Interviewer: The target is an archaeal dinitrogenase iron-molybdenum cofactor biosynthesis domain-containing protein.

Its sequence is: MAKLAIPSTSGDGLNGQVDFRFGRAMFFTFVTIDDGKVKDVTIASNTASDAMGGAGPQAVQFVLDHGADVIFVVQVGPNAVSALNASGAKVLTKPDTSNPPFTVKQIVDEYIAEKLVPVSDANVSSHAGMHHRNRFGQDG

The starting minibinder is: GLSVEELKDEIYRFLYRYAPADDDDEPLKEMPPAADIRAFLSALRELAESGKADPAYLRNQGRAARRFARILRRQ

Backbone model:
């Protein structure tokens, strides 16, 4: 059983659109998955989105306070990267982002199918690892 | 005219390409051409005038709109 936190632009649950932002995401959709099946979906307005600064770290704390075991990201800034690393949470991304936007359901289906990759293994874009280059070889 | 979904798609794709991921004071990913800024601001205005967008969505995107409007004024 795992609880995924997925940044979203709306409160539409599985039908919601994924937000490419993490710290400034409008919502987080929390999806509980057990044995490859969705057991629960809850949505919370992201209080970090209105922060004057430090939205990344505040969003990390927000999703952890909501019990997330796994955090999905599309893009992250340097301060969010630092906070995610310090949290010890499992952080996954989508290896192919060439056709945005995506739905929450697409991300959940890809998680269940084991198609999401750890951020450290995904050769995340220069913006996602701007202060710490998480470059890796071709072993994706 | 464009539908609400088409306007949101235009807005999302602009922000995805040019805007920072987390904090509004972070560097842009790339400097957009003035024409692309104008199209973004026009799409956001059209969506707002439609009356069909969630006010929270408009407020959230409005932060980026203020930054890009300032950039446009310098050009």
């Amino acid at each position: 059983m795992a609880k995924l936190a997925i940044p979203s632009t709306s409160g539409d649950g599985l039908n919601g659109q994924v937000d490419f932002r993490f710290g400034r995401a409008m919502f987080f959709t929390f999806v509980t998955i057990d044995d490859g099946k969705v057991k629960d979906v809850t949505i919370a307005s992201n209080t970090a989105s209105d922060a004057m600064g430090g939205a990344g770290p505040q969003a990390v704390q927000f999703v952890l306070d909501h019990g997330a075991d796994v955090i999905f990201v599309v893009q992250v800034g340097p301060n969010a990267v630092s906070a995610l690393n310090a949290s010890g949470a499992k952080v996954l991304t989508k290896p192919d982002t060439s056709n945005p936007p995506f739905t929450v359901k697409q991300i959940v289906d890809e998680y269940i199918a084991e198609k999401l990759v750890p951020v450290s293994d995904a050769n995340v874009s220069s913006h996602a690892g701007m202060h710490h280059r998480n470059r890796f070889g071709q072993d994706g | 005219g464009l539908s609400v979904e088409e306007l949101k798609d235009e807005i999302y794709r602009f922000l995805y390409r040019y805007a920072p991921a987390d904090d509004d004071d972070e560097p842009l990913k790339e400097m957009p051409p003035a024409a692309d800024i104008r199209a973004f601001l026009s799409a956001l205005r059209e969506l707002a005038e439609s009356g069909k967008a969630d006010p929270a969505y408009l407020r959230n995107q409005g932060r980026a709109a203020r930054r890009f409007a300032r950039i446009l004024r310098r050009q």

Designer: All structures and binding effects here are computed predictions, and none has been measured.

Interviewer: What does Y57E do in the binder's third helix?

Designer: It ranks about level with the start, which remains the current lead. Tyr57 only grazes the target's Met26, whereas glutamate packs against it, but the closer contact brings no evident benefit.

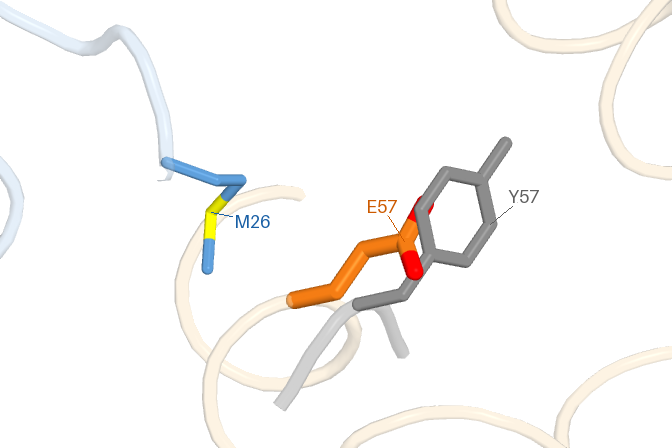
Y57E beside the target's Met26, with the old side chain gray, the new one orange and target residues blue. These views use one predicted model apiece and draw its polar contacts as dashes; the text goes by what most predictions agree on, which may be fewer bonds.

Interviewer: And A21Y, in the loop after the first helix?

Designer: It is predicted to be tolerated, without gain, and is not kept. Alanine rests on the target's Gln75 and Val76, and the larger tyrosine also reaches Gly77. There seems to be room for a ring here.

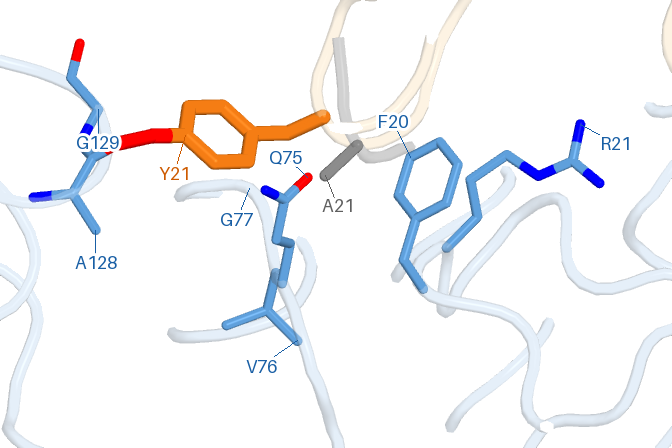
A21Y with the target's Gln75, Val76 and Gly77.

Interviewer: How does Q61L, in the third helix, fare?

Designer: It ranks higher and becomes the current lead. Glutamine hydrogen-bonds to the target's Arg21, while leucine hardly meets it, so the contacts don't explain the gain. Leucine may suit the helix better.

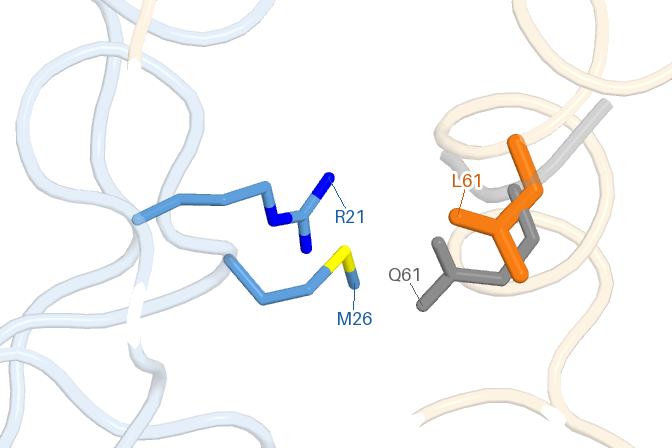
Q61L near the target's Arg21 and Met26.

Interviewer: What about L15V, in the first helix?

Designer: That is predicted to weaken binding, so leucine stays. Both side chains pack against the target's Phe20, but the binder's Tyr12 loses its hydrogen bond to that residue's backbone. Valine is shorter and less comfortable in helices, which could disturb its neighbors.

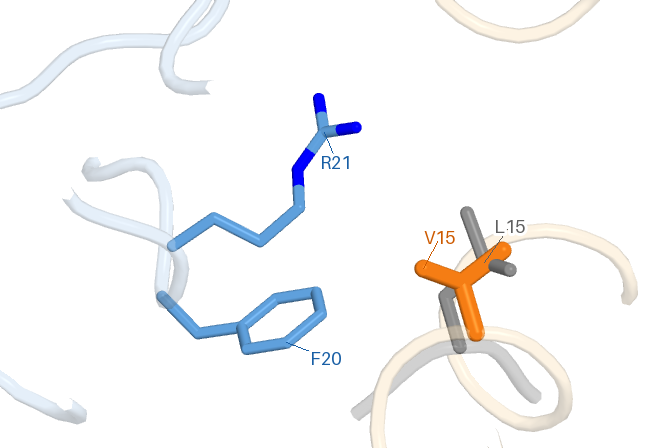
L15V beside the target's Phe20 and Arg21.

Interviewer: What happens with Y57E now that Leu61 is present?

Designer: This mutant comes out ahead in the prediction and is carried forward. Glutamate again packs on the target's Met26, and the binder shifts position. Its Tyr16 gains hydrogen bonds to the target's Asp19 and Gln75 and leans on Arg21, while its Tyr12 and Leu15 leave Phe20. The benefit may come from that rearrangement, and apparently depends on the residue at position 61.

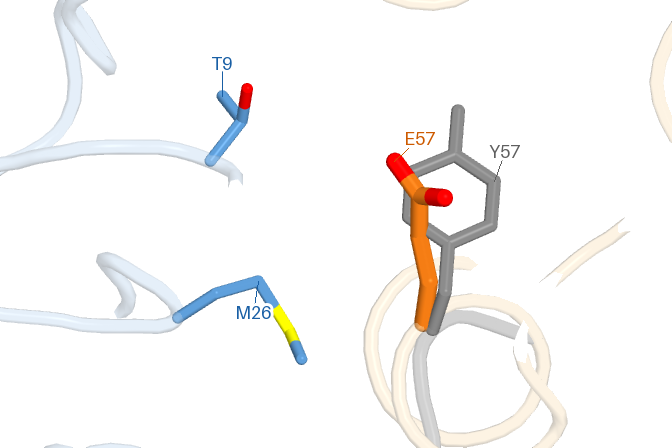
Y57E with the target's Thr9 and Met26.

Interviewer: And E30D, in the binder's long loop?

Designer: It ranks lower and is dropped. Neither acid has a lasting contact with the target, so the effect looks indirect. The binder's Tyr16 gives up the target's Asp19 and Arg21, returning toward its earlier partners, Gln75 and Thr97.

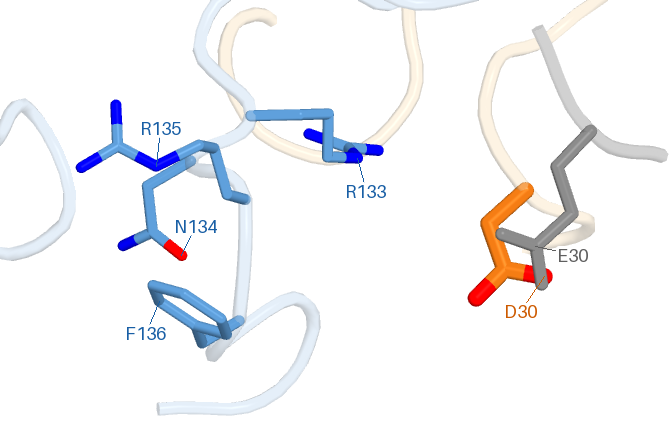
E30D with the target's Arg133 through Phe136.

Interviewer: What does the third helix make of N60F?

Designer: The mutation is predicted to be severely damaging, and asparagine stays. Asn60 hydrogen-bonds to the target's Arg21 and the backbone of Arg24 while packing on Met26. A phenyl ring cannot make those bonds and may be too bulky. No reliable bound arrangement emerges.

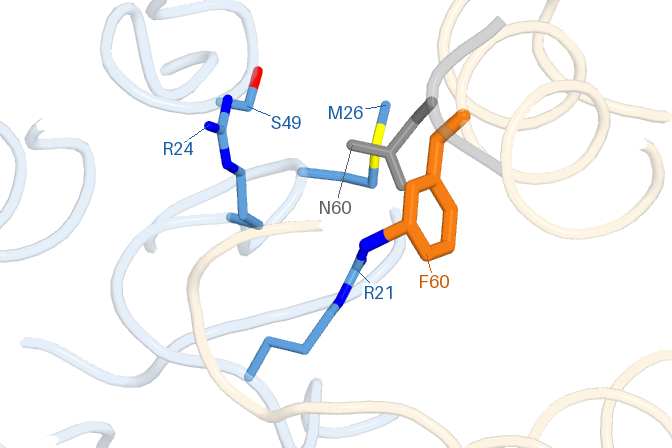
N60F among the target's Arg21, Arg24 and Met26.

Interviewer: And D23F, in the loop?

Designer: It falls far behind the current lead in the prediction. Asp23 nestles against the target's Gly54 and Ala55 and hydrogen-bonds to their backbone. Exposed backbone amides suit a small carboxylate, and phenylalanine offers them no such partner. The mutant cannot be placed with confidence.

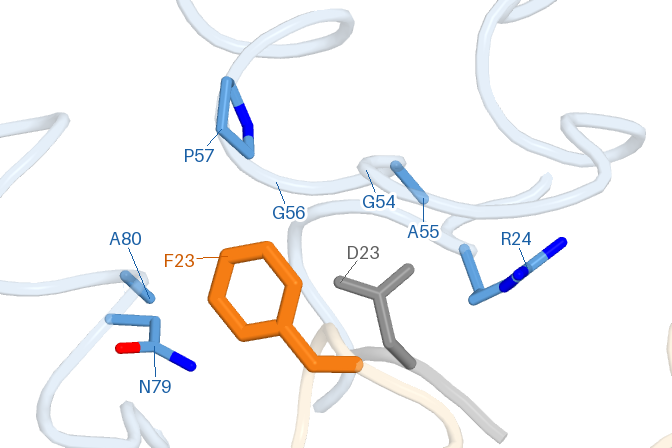
D23F by the target's Arg24, Gly54 and Ala55.

Interviewer: What about D23E at the same position?

Designer: It is expected to reduce affinity, though less drastically, so aspartate stays. Glutamate keeps the backbone bonds and forms a salt bridge with the target's Arg24. However, the close packing goes, the binder moves, and its Tyr16 loses the target's Asp19 and Arg21. Length seems to matter here as well as charge.

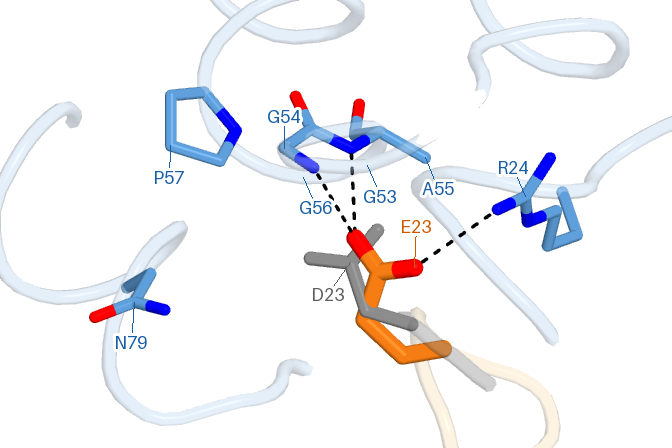
D23E with the target's Arg24, Gly54 and Ala55.

Interviewer: How does E30Y compare?

Designer: It ranks below the current lead and is set aside. Where glutamate has no stable partner, tyrosine just brushes the target's Gln138. The binder shifts, its Tyr16 again leaves the target's Asp19 and Arg21, and its Asp24 loses a salt bridge to the target's Arg24. Glu30 may help position the loop.

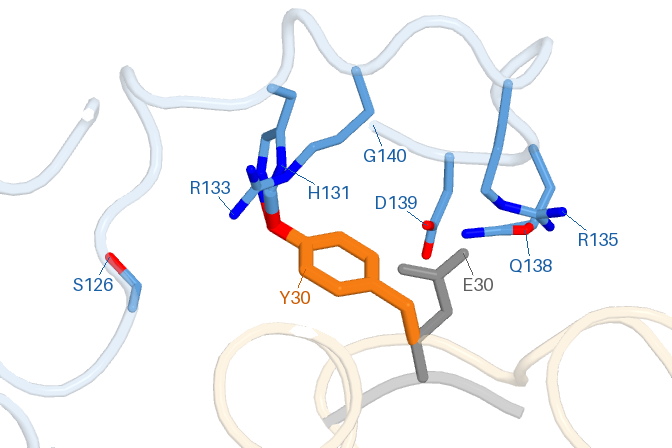
E30Y near the target's Arg135 and Gln138.

Interviewer: What comes of A21Y+L61M?

Designer: The pair is predicted to strengthen binding and gives the new current lead. Tyr21 extends alanine's packing on the target's Gln75 and Val76 to Gly77, while neither leucine nor methionine at 61 holds a steady contact. The binder's Asp23 settles against the target's Gly53, although its Asp22 leaves Val76 and Gly77, and its Asp24 loses the salt bridge. A21Y alone was neutral in the starting design, so neither mutation can take sole credit.

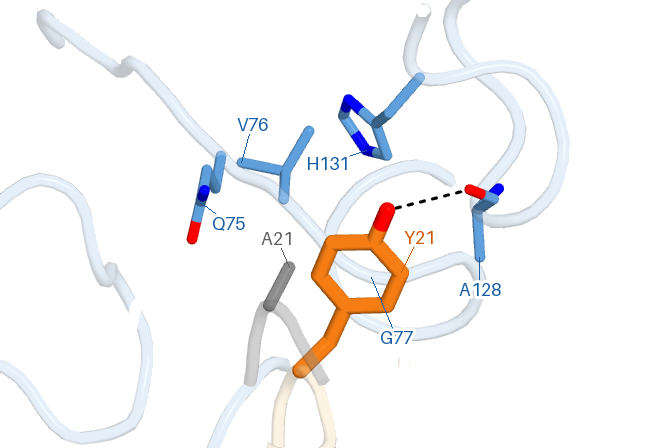
The A21Y mutation with the target's Gln75, Val76 and Gly77.

Interviewer: And Y12P, in the first helix?

Designer: It ranks much lower and is discarded. Tyr12 packs against the target's Thr9, whereas the proline mutant has no trustworthy placement. Proline removes the ring and cannot donate a backbone hydrogen bond, so it probably disrupts the helix too.

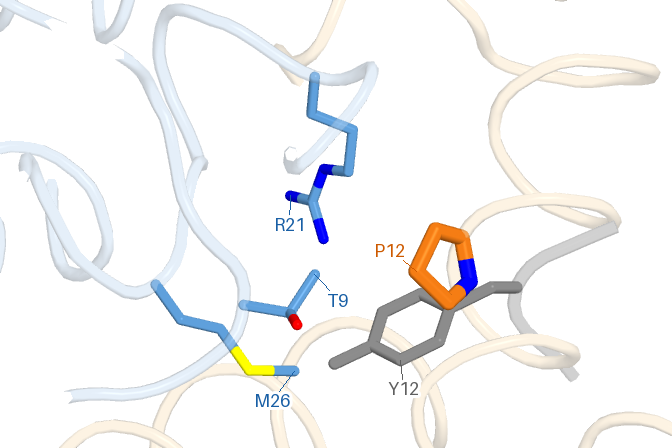
Y12P near the target's Thr9, Arg21 and Met26.

Interviewer: What about L15P?

Designer: It is expected to reduce affinity sharply, and no convincing complex results, so leucine stays. By now Leu15 only skims the target's Arg21. That points to damage to the helix, right beside the binder's Tyr16, more than to a lost contact.

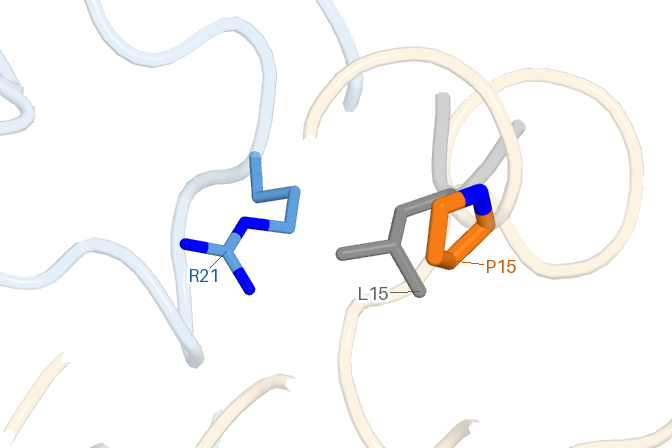
L15P, laid onto the earlier design's pose, near the target's Arg21.

Interviewer: What does K52E+D54E do, in the loop before the third helix?

Designer: The ranking is essentially unchanged, and the current lead stands. Lys52 has no regular partner, Asp54 just grazes the target's Met26, and neither glutamate engages the target. These positions seem peripheral.

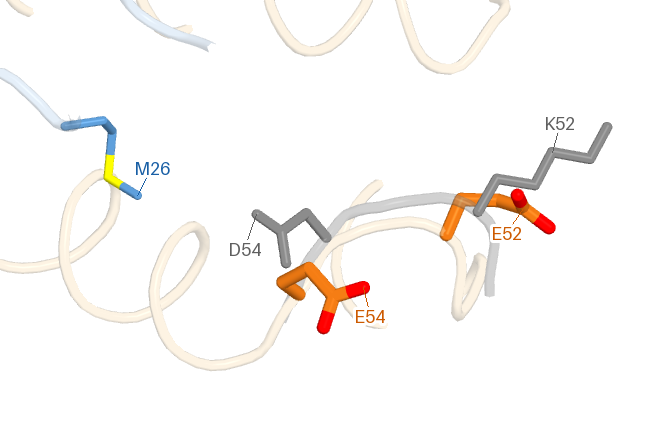
K52E+D54E near the target's Met26.

Interviewer: And A56I, in the third helix?

Designer: It comes out behind in the prediction, so alanine stays. Both side chains make only glancing contact with the target's Met26. The binder's Arg63 even gains packing and a salt bridge with the target's Asp50, so the contacts leave the decline unexplained.

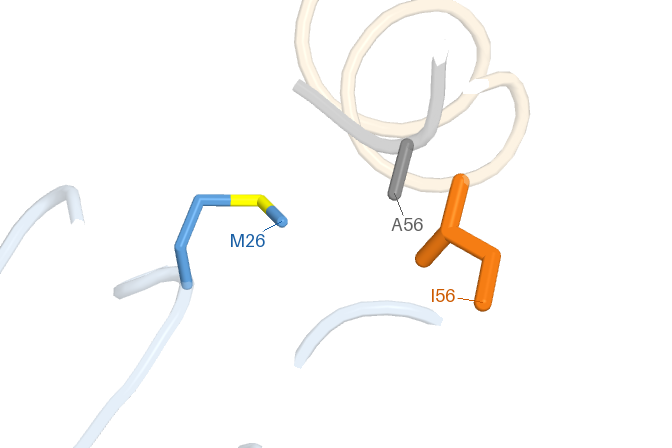
A56I beside the target's Met26.

Interviewer: How does Y21P fare in the loop?

Designer: It is predicted to weaken binding and is not kept. Proline still packs on the target's Gln75 and Val76 but misses Gly77. The binder's Asp22 and Asp24 recover earlier bonds, yet its Asp23 loses contact with the target's Gly53 and a salt bridge to Arg24. The rigid proline may reshape the loop at Asp23's expense.

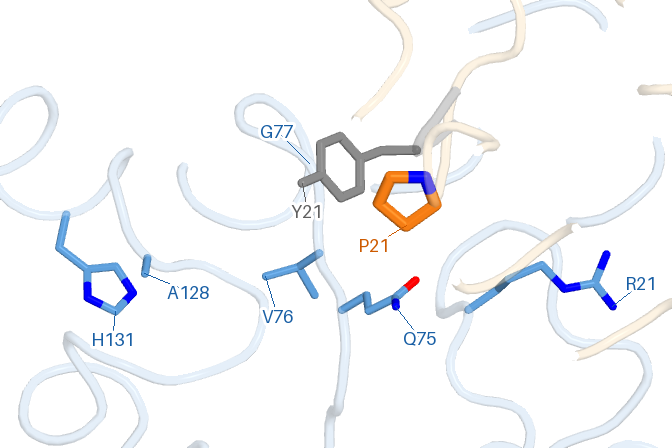
Y21P with the target's Gln75, Val76 and Gly77.

Interviewer: And R59Y, in the third helix?

Designer: It ranks far lower, with no dependable binding position. Arg59 makes only marginal contact with the target's Asp50. Losing a positive charge near that acid, or adding a ring, might matter, but so faint a contact does not explain so large a drop.

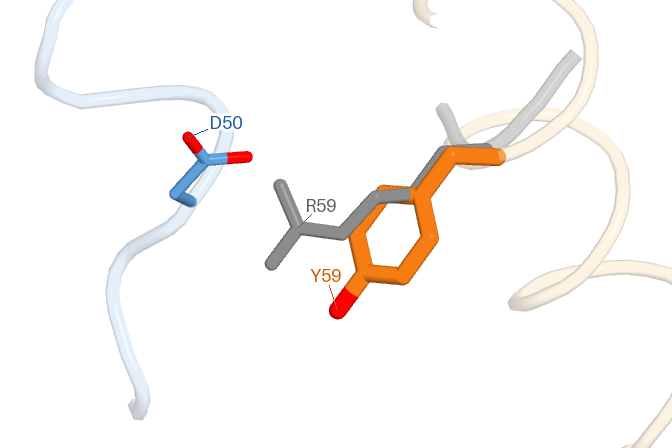
R59Y near the target's Asp50.

Interviewer: Which design is best overall?

Designer: The one carrying A21Y+Y57E+Q61M relative to the start. It ranks far above the starting design, with a confidently predicted interface.

Its sequence is: GLSVEELKDEIYRFLYRYAPYDDDDEPLKEMPPAADIRAFLSALRELAESGKADPAELRNMGRAARRFARILRRQ

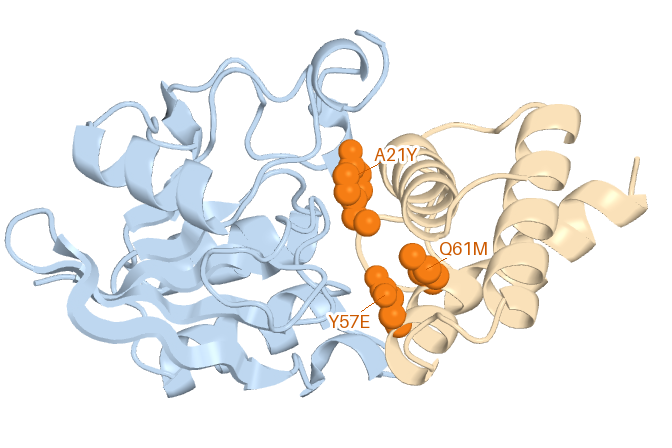
The final complex, with the target pale blue, the binder pale orange and side chains that differ from the start as orange spheres.

Interviewer: What does this target want from a binder?

Designer: The predictions favor small polar side chains that meet its exposed backbone. The binder's Asp23 bonds to the target's Gly54 and Ala55 and pairs with Arg24, while the binder's Asn60 links the target's Arg21 and Arg24.

Tyrosines supply broader packing: the binder's Tyr12 on the target's Thr9, Tyr16 on Phe20 and Arg21 with a hydrogen bond to Asp19, and Tyr21 along Gln75 to Gly77. The binder's Asp22 and Lys29 add hydrogen bonds to the target's Arg24 and Gln75, respectively. Glu57 on the target's Met26 is favored alongside a nonpolar residue at binder position 61.

In the binder, the predictions argue against phenylalanine at 23 or 60, a longer acid at 23, and proline at 12, 15 or 21. They also favor keeping Leu15, Glu30, Ala56 and Arg59, even though these have little direct contact with the target.